The target was a GCN5-related N-acetyltransferase from Lachnoclostridium.

Target sequence: MLQHRILNEEEISKVYEEHLIKDFPPEELKPLSLLLSLKKQGIYCCYGLYDNEEFVAYAFFAKPETIDYLLLDYLAVCKNHRSKQYGSKFLKLLQKELKEYQGILFEVESGADAKNEKEKQICERRIAFYLRNGLTKTKINVKLFGVDMILLYLEIQGTPSEKILSESLNHIYDLVFGEETHRREIFCKIVEE

Starting minibinder sequence: MLREQLEKEFEELLERFLEKVDEEAEEIEDEEEYEEAVERYFRRFLRLFLIFWASIKIIDEED

Structure prediction before any mutation:
């Protein structure tokens, strides 16, 4: 039986040290102390997925109460539990849990910066997974600390204009990284077709 | 939260970063490809450092 719940600080620390540090490249990781600080400020929330009592997946969000959208920072299925549809099931449970929000913003690498074919295939598989799970590609591109990203969107209550999504994303970046760092290192652009 | 703990966390992330980059660089034989990779390694390092720098400022403001 699948259940999800909000993780407390001790549980977040354990998941970070046992899973995040291994599941993501070091340059993508916010330090644990930053995550705990953002949680204390009420703008960060971490979820665990459990199959009965076994921890199988986690999802870390920038989740301010003052903005109608949230940003998924880290989503992963634990190594021993992959290929069992836990990621797809988790996204569905979170979509039902987060009813007070309009939708979830997802940054993914576009593959433009891939160093080799293996890394490019990883980017493509990640994007394909999200699209199969109901996410749509927005017209928003993000250059995040020099890395080319595209923004995907998972609807919960509605689908707003690209302008609203871009403004909301920029507001989240201000909260998570601070205005100075955001202004200097993160650039959002709405692309024309 | 304490600046010292954040610095320790950064040191651990940096160590893992350097190990990963060293492993990746060992797989590159072409000189031109290696030079392009070095530029990417520097950009990735900047991301790591700038997130740490932003973290310092945010935590200091919480004080």
């Amino acid at each position: 039986m699948l259940q999800h719940r909000i993780l407390n600080e001790e549980e977040i620390s354990k998941v970070y040290e046992e899973h995040l540090i291994k599941d993501f490249p070091p340059e993508e990781l916010k330090p644990l102390s930053l995550l705990l600080s953002l949680k204390k400020q009420g703008i960060y929330c971490c979820y665990g997925l459990y199959d009965n009592e076994e921890f199988v997946a986690y999802a870390f969000f920038a989740k301010p109460e003052t903005i109608d959208y949230l940003l998924l920072d880290y989503l992963a299925v634990c190594k021993n539990h992959r290929s069992k549809q836990y990621g797809s099931k988790f996204l569905k449970l979170l979509q039902k849990e987060l009813k007070e929000y309009q939708g979830i913003l997802f940054e993914v690498e576009s593959g433009a910066d891939a160093k080799n074919e293996k890394e490019k295939q990883i980017c493509e598989r990640r994007i394909a997974f999200y699209l199969r799970n109901g996410l749509t590609k927005t017209k928003i591109n993000v250059k995040l600390f020099g890395v080319d990203m595209i923004l995907l969107y998972l609807e919960i209550q509605g689908t707003p204009s690209e302008k609203i999504l871009s403004e909301s994303l920029n507001h989240i970046y201000d909260l998570v990284f601070g205005e100075e760092t955001h202004r200097r290192e993160i650039f959002c652009k709405i692309v024309e077709e | 939260m304490l600046r010292e703990q954040l610095e320790k966390e950064f040191e651990e992330l940096l160590e893992r970063f350097l190990e990963k980059v060293d492993e990746e660089a060992e797989e590159i034989e072409d000189e031109e490809e290696y030079e392009e990779a070095v530029e990417r390694y520097f950009r990735r390092f900047l991301r790591l450092f700038l997130i740490f720098w932003a973290s310092i400022k945010i935590i200091d403001e919480e004080d």

The structures and binding effects described here all came from computation, and none was measured.

## Mutant 1: position 9

The starting minibinder served as the first working design. In its first helix, p.Glu9Asp shortened a side chain that packed against and hydrogen-bonded to target Leu32 and Ser33. The prediction was essentially no change in binding, and the mutation was not kept. Asp9 let go of Leu32 but retained the hydrogen bonds to Ser33, which may have been the useful part of the contact.

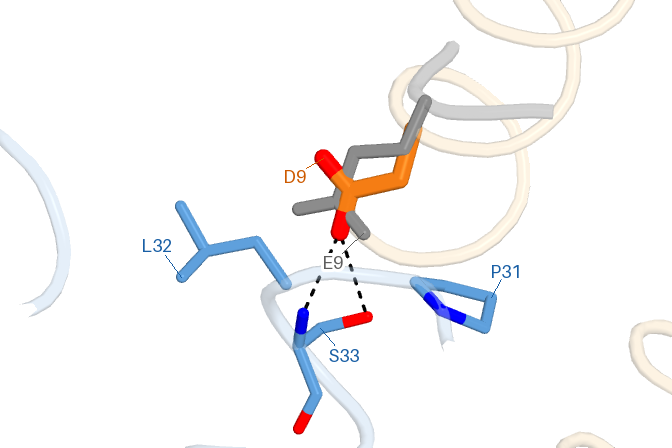
Binder p.Glu9Asp beside target Pro31, Leu32 and Ser33, with the old side chain gray, the new one orange and target residues blue. Here and below, any dashes link polar atoms that lie close in one sampled model; the text counts only contacts that most of the models share.

## Mutant 2: position 51

In the second helix, p.Ile51Leu altered a residue resting against target Lys30 and Phe145. This swap was predicted to loosen the working design's grip. Leu51 kept Phe145 but exchanged Lys30 for Phe177. Because the two side chains are equally large and similarly hydrophobic, the position of the branch probably mattered.

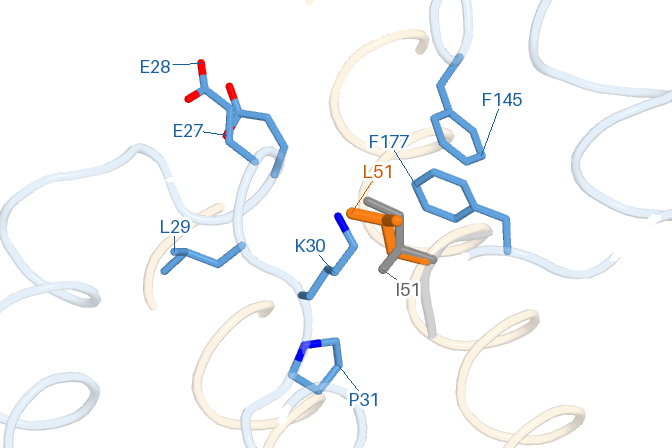
Binder p.Ile51Leu with target Lys30, Phe145 and Phe177.

## Mutant 3: position 58

Farther along that helix, p.Ile58Val trimmed a side chain lying against target Leu34 and Phe177. Its computed effect on binding was about null, so isoleucine stayed. Valine reached both partners, suggesting that a smaller branched residue could cover this hydrophobic patch adequately.

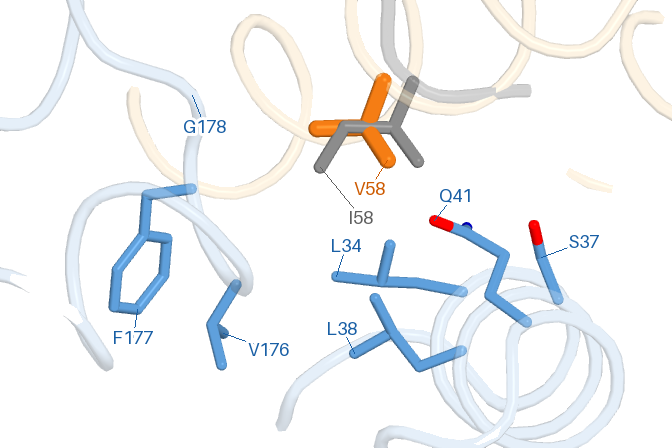
Binder p.Ile58Val near target Leu34 and Phe177.

## Mutant 4: positions 16, 24 and 57

The mutant p.Arg16Glu/p.Glu24Gln/p.Lys57Asn changed charged residues in both helices. Binder Arg16 had packed on target Ile21 and hydrogen-bonded to its backbone, while Glu24 and Lys57 formed salt bridges with target Lys115 and Glu180, respectively. Binding was estimated to diminish. Glu16 touched target Pro26 instead, and neither Gln24 nor Asn57 held a stable contact. The lost polar interactions were a plausible cause, though no single mutation could be blamed.

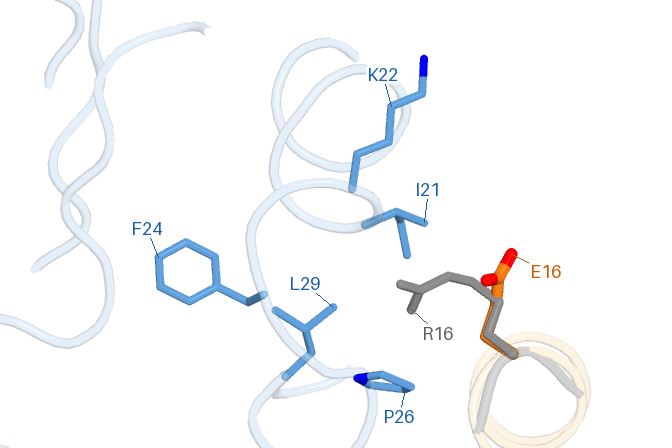
The p.Arg16Glu mutation with target Ile21 and Pro26.

## Mutant 5: position 58

With p.Ile58Trp, a large aromatic ring replaced the binder's contact with target Leu34 and Phe177. The result was a far worse predicted binder. Trp58 kept those partners, spread onto target Ser37, Leu38 and Gln41, and hydrogen-bonded to the backbone at Leu175 and Val176. The added contacts did not account for the decline; since valine was tolerated, the ring may have been too bulky to let the helix settle.

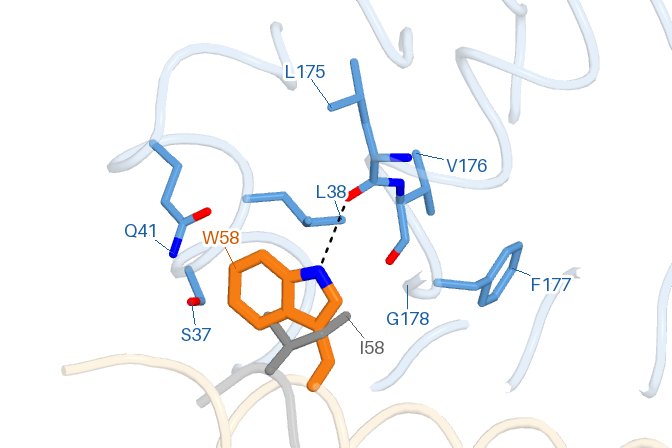
Binder p.Ile58Trp among target Ser37, Leu38, Gln41, Leu175, Val176 and Phe177.

## Mutant 6: positions 43, 50 and 57

All of p.Arg43His/p.Leu50Met/p.Lys57Tyr lay in the second helix. Arg43 had no regular target partner, Leu50 packed against target Phe145 and Glu185, and Lys57 paired with target Glu180. Together, the mutations weakened the modelled grip. Met50 preserved leucine's contacts, while His43 and Tyr57 made no lasting ones. The salt bridge was the visible loss, but its contribution was not isolated.

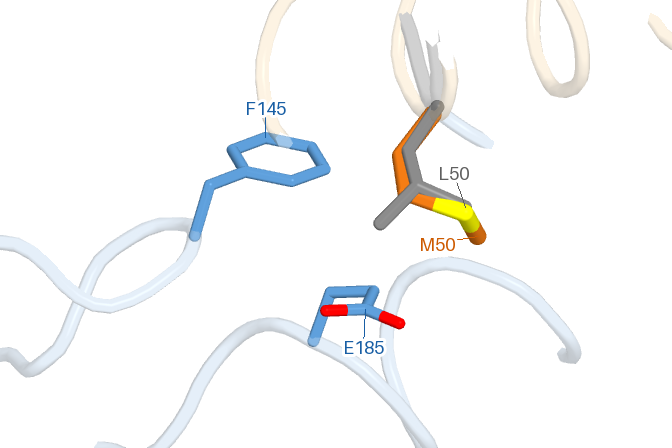
The p.Leu50Met mutation beside target Phe145 and Glu185.

## Mutant 7: position 17

In the first helix, p.Phe17Trp enlarged a ring that sat against target Pro26 and Glu27. The predicted effect on binding was strongly unfavorable. Trp17 touched only Pro26. Aromatic rings often stack well on proline, but this site probably lacked room to seat an indole properly.

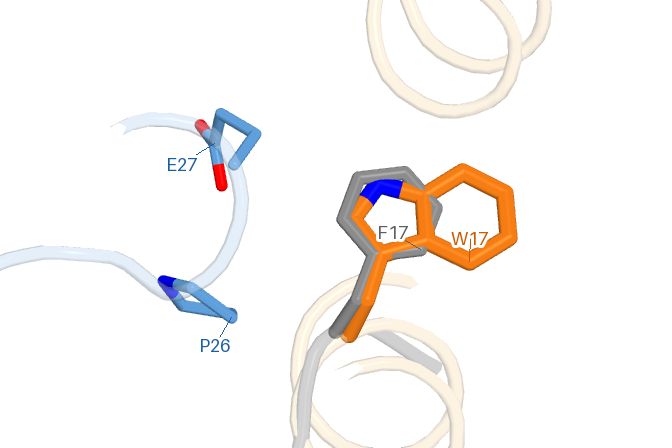
Binder p.Phe17Trp against target Pro26 and Glu27.

## Mutant 8: position 24

The mutation p.Glu24Ile put a hydrophobic residue in place of the acid paired with target Lys115. Modelling indicated sharply diminished binding. Ile24 found no steady partner. Binder Arg44 also shifted its salt bridge from target Glu27 to Glu109, and binder Arg47 stopped packing on target Glu27 and Glu28. These wider changes suggested that Glu24 helped position the binder as a whole.

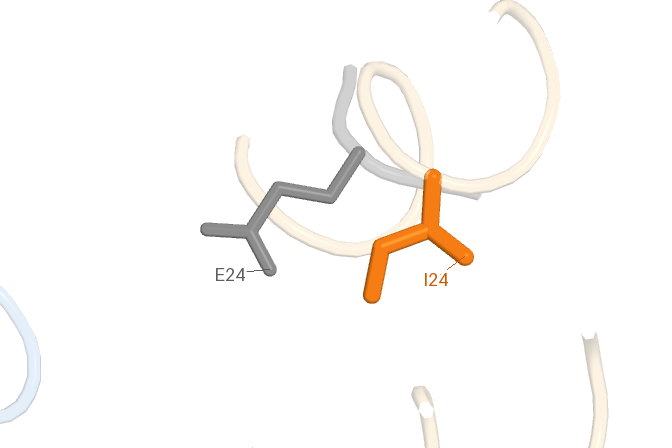
The p.Glu24Ile site with the earlier binder laid onto the new pose, and no target residue near enough to draw.

## Mutant 9: position 16

The conservative p.Arg16Lys changed the binder residue that lay on target Ile21 and hydrogen-bonded to its backbone. Predicted binding was about the same, and arginine remained. Lys16 kept the packing without the hydrogen bond, implying that the bond contributed little.

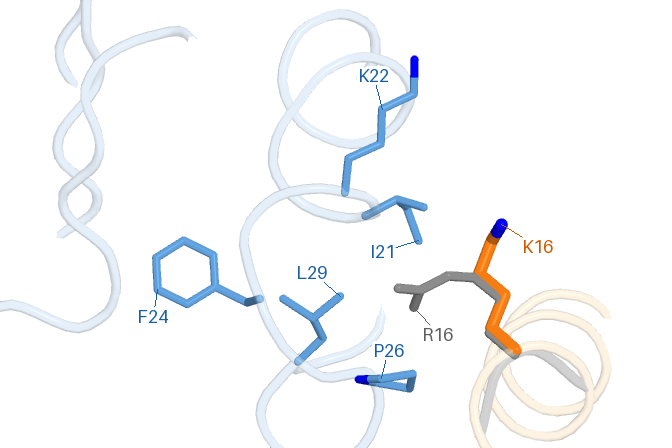
Binder p.Arg16Lys near target Ile21 and Pro26.

## Mutant 10: positions 9, 44 and 46

Next came p.Glu9Asp/p.Arg44Gln/p.Leu46Ile. Binder Glu9 had engaged target Leu32 and Ser33, Arg44 had a salt bridge to target Glu27, and Leu46 had no consistent target contact. The combination tightened the predicted grip and became the working design.

Asp9 again bonded to Ser33, and Ile46 stayed clear of the target. Gln44 packed against and hydrogen-bonded to Glu27, which gained a salt bridge with binder Lys20 and lost contact with binder Phe17 and Leu48. Since p.Glu9Asp alone had been neutral, this rearrangement was a reasonable explanation, although a contribution from Ile46 or the combination could not be excluded.

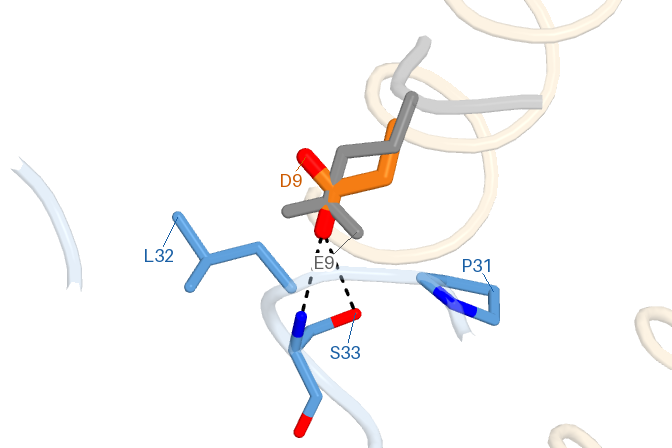
The p.Glu9Asp mutation with target Pro31, Leu32 and Ser33.

## Mutant 11: positions 9, 44 and 47

The mutant p.Asp9Val/p.Gln44His/p.Arg47Trp replaced a set of hydrogen-bonding residues. Binder Asp9 had bonded to target Ser33, Gln44 to target Glu27, and Arg47 to the Glu27 backbone while packing on Glu27, Glu28 and Phe145. The computed effect on binding was severely unfavorable. The mutant could not be placed reliably on the target, so its contacts were unknown. Disturbing polar anchors on both helices at once may have been too much.

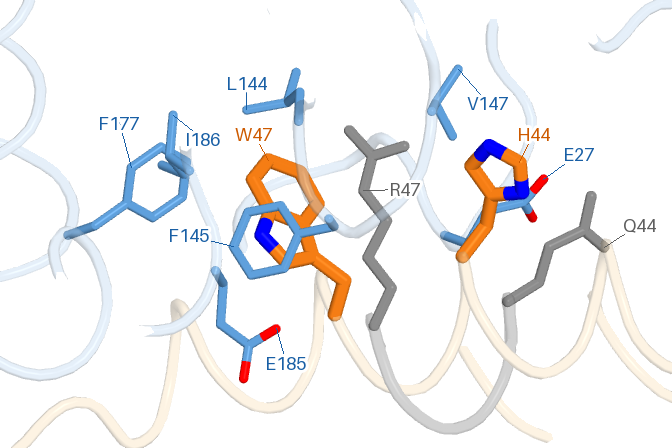
Binder p.Arg47Trp and p.Gln44His laid onto the earlier design's pose, near target Glu27, Phe145 and Val147.

## Mutant 12: position 57

The mutation p.Lys57Glu reversed the charge of the binder residue paired with target Glu180. Estimated binding hardly changed, and lysine was retained. Glu57 now sat near a like charge, while binder Ala54 gained target Phe177 and Ile58 gained target Val176. Either that packing compensated or the salt bridge was worth little, and losing the bridge looked less likely to explain mutants 4 and 6 by itself.

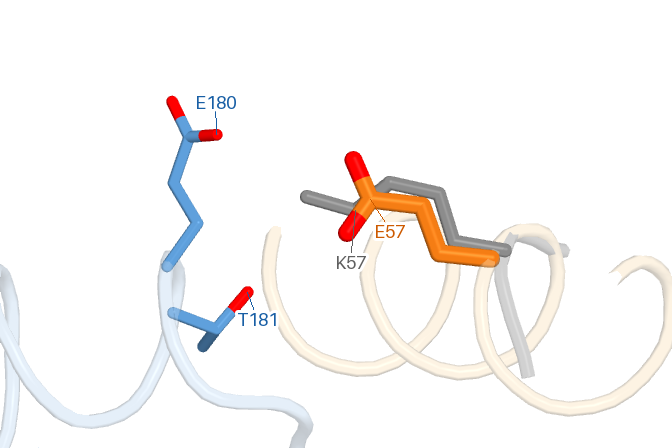
Binder p.Lys57Glu beside target Glu180 and Thr181.

## Mutant 13: position 62

Near the binder's C terminus, p.Glu62Asn replaced an acid that hydrogen-bonded to target Ser37. It gave a better predicted binder and was carried forward as the working design. Asn62 packed against target Gln41 instead, binder Gln5 gained target Ser33, and binder Lys57 came near the like-charged target Arg184. A shorter, neutral side chain may have fitted this edge more comfortably, but the contacts offered no clear explanation.

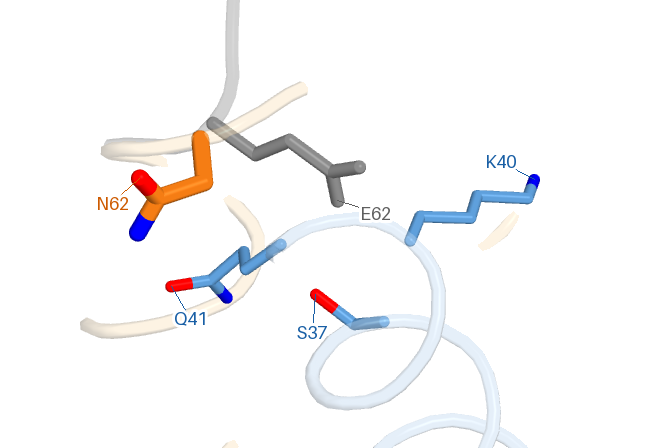
Binder p.Glu62Asn with target Ser37, Lys40 and Gln41.

## Mutant 14: positions 2, 5 and 59

The mutations p.Leu2Glu/p.Gln5Arg/p.Ile59Phe all replaced residues touching target Ser33, with Leu2 also reaching target Ser37. Introducing them slackened the working design's modelled hold. Glu2 lost steady contact and Arg5 only grazed Ser33, whereas Phe59 covered target Ser33, Leu34 and Ser37. Binder Leu13 also left target Pro26. Lost N-terminal packing or crowding by the new ring could each have contributed.

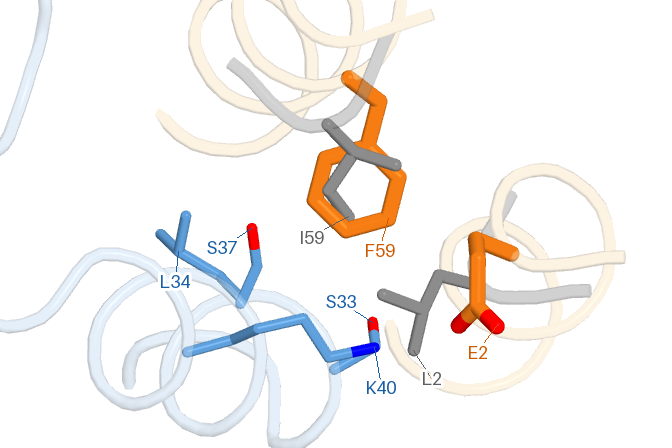
Binder p.Ile59Phe and p.Leu2Glu around target Ser33, Leu34 and Ser37.

## Mutant 15: position 17

With p.Phe17His, the binder ring resting on target Pro26 became smaller and more polar. The effect on predicted binding was unfavorable. His17 still touched Pro26, but binder Glu24 lost its salt bridge to target Lys115 and binder Gln5 left target Ser33. Taken with the tryptophan result, this suggested that phenylalanine's size and nonpolar character both helped seat the first helix.

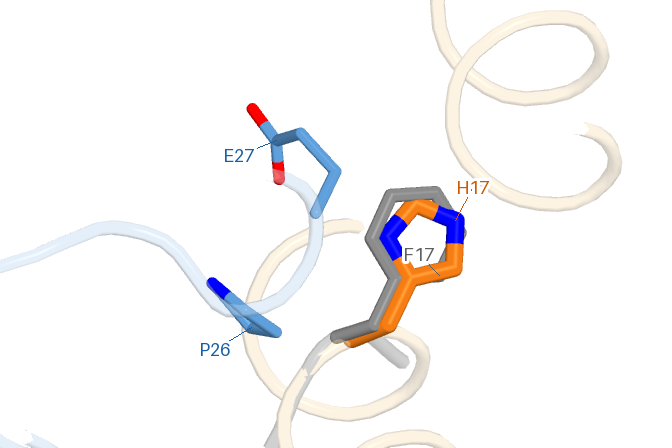
Binder p.Phe17His next to target Pro26 and Glu27.

## Mutant 16: positions 6, 41 and 48

In p.Leu6Ala/p.Tyr41Arg/p.Leu48Ile, the outgoing Leu6 had packed on target Pro31 and Leu48, in the current model, on target Glu27. Binder Tyr41 had no persistent target contact. Binding was computed to fall steeply. No trustworthy bound arrangement emerged, leaving the cause open. Alanine may have been too short to cover Pro31, or the other mutations may have upset the binder's own helix packing.

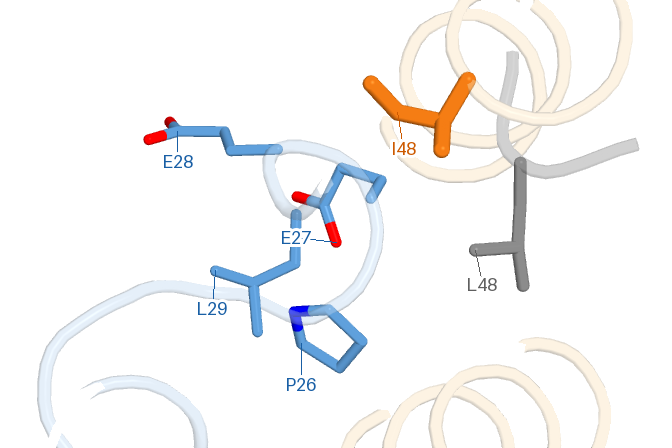
Binder p.Leu48Ile laid onto the earlier design's pose, near target Pro26, Glu27, Glu28 and Leu29.

## Mutant 17: positions 2, 57 and 58

The mutant p.Leu2Met/p.Lys57Glu/p.Ile58Val changed binder residues that contacted, in order, target Ser33 and Ser37, Glu180, and Leu34 and Phe177. It was predicted to be a worse binder. Met2 only brushed Ser33, Glu57 lay against target Gly178, and Val58 kept its partners. Binder Leu13 again lost target Pro26. The mutations at 57 and 58 had each been neutral on earlier designs, which cast suspicion on replacing Leu2, though small costs might also have added up.

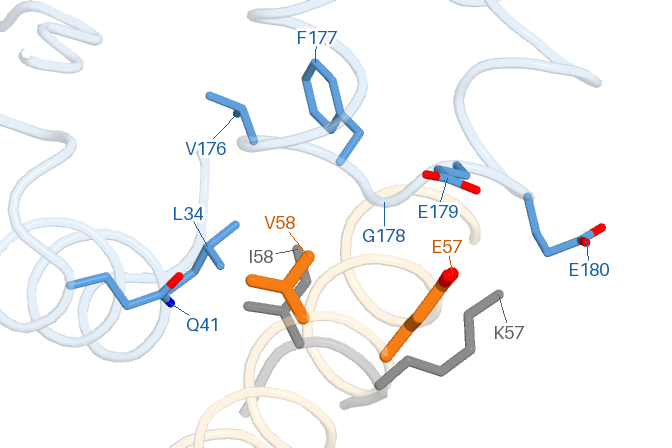
Binder p.Ile58Val and p.Lys57Glu near target Leu34, Phe177, Gly178 and Glu180.

## Mutant 18: positions 7, 16 and 55

Before p.Glu7Tyr/p.Arg16Leu/p.Ser55Ala, binder Glu7 had no settled target partner, Arg16 packed on target Ile21 and Pro26 and bonded to the Ile21 backbone, and Ser55 touched target Leu34. The mutations left the predicted grip about unchanged and were not adopted. Tyr7 stayed off the interface, while Leu16 and Ala55 preserved the packing. As with lysine, the hydrogen bond from position 16 appeared dispensable.

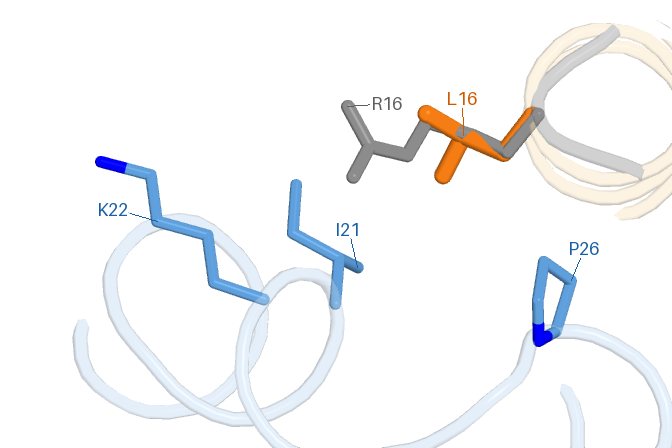
Binder p.Arg16Leu beside target Ile21, Lys22 and Pro26.

## The final design

The best design was mutant 13, carrying p.Glu9Asp/p.Arg44Gln/p.Leu46Ile/p.Glu62Asn relative to the start. It was predicted to bind far better than the starting minibinder, with a confidently modelled interface.

Final sequence: MLREQLEKDFEELLERFLEKVDEEAEEIEDEEEYEEAVERYFRQFIRLFLIFWASIKIIDEND

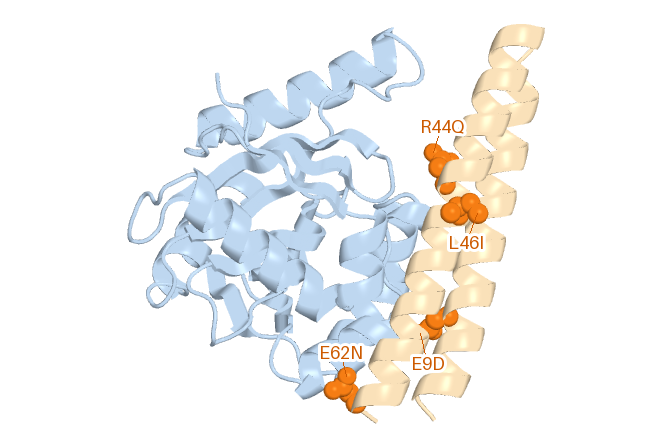
The final complex, with the target pale blue, the binder pale orange and side chains that differ from the start as orange spheres.

## What the target wanted

The predictions favored closely fitting nonpolar side chains at two target surfaces. Along target Pro26 to Pro31, these were binder Leu6, Leu13 and Phe17, with phenylalanine preferred to both tryptophan and histidine. Across target Leu34, Phe145 and Phe177, they were Ile51, preferred to leucine, and isoleucine or valine at 58. Binder Leu2 also seemed worth keeping, though it was never changed alone.

The favored polar contacts were an acid at binder position 24 facing target Lys115, Asp9 or Glu9 bonding to target Ser33, and Lys20, Gln44 and Arg47 around target Glu27, although that cluster was not tested residue by residue. Asparagine was preferred to glutamate at 62. Position 16 accepted side chains that still packed on target Ile21, and position 57 tolerated charge reversal on its own.

The changes to avoid, according to the predictions, were tryptophan at 17 or 58, a hydrophobic replacement for Glu24, and the joint replacement of either the polar anchors at 9, 44 and 47 or the residues at 6, 41 and 48. Extra contacts alone were a poor guide to predicted binding, and side-chain fit appeared to matter more.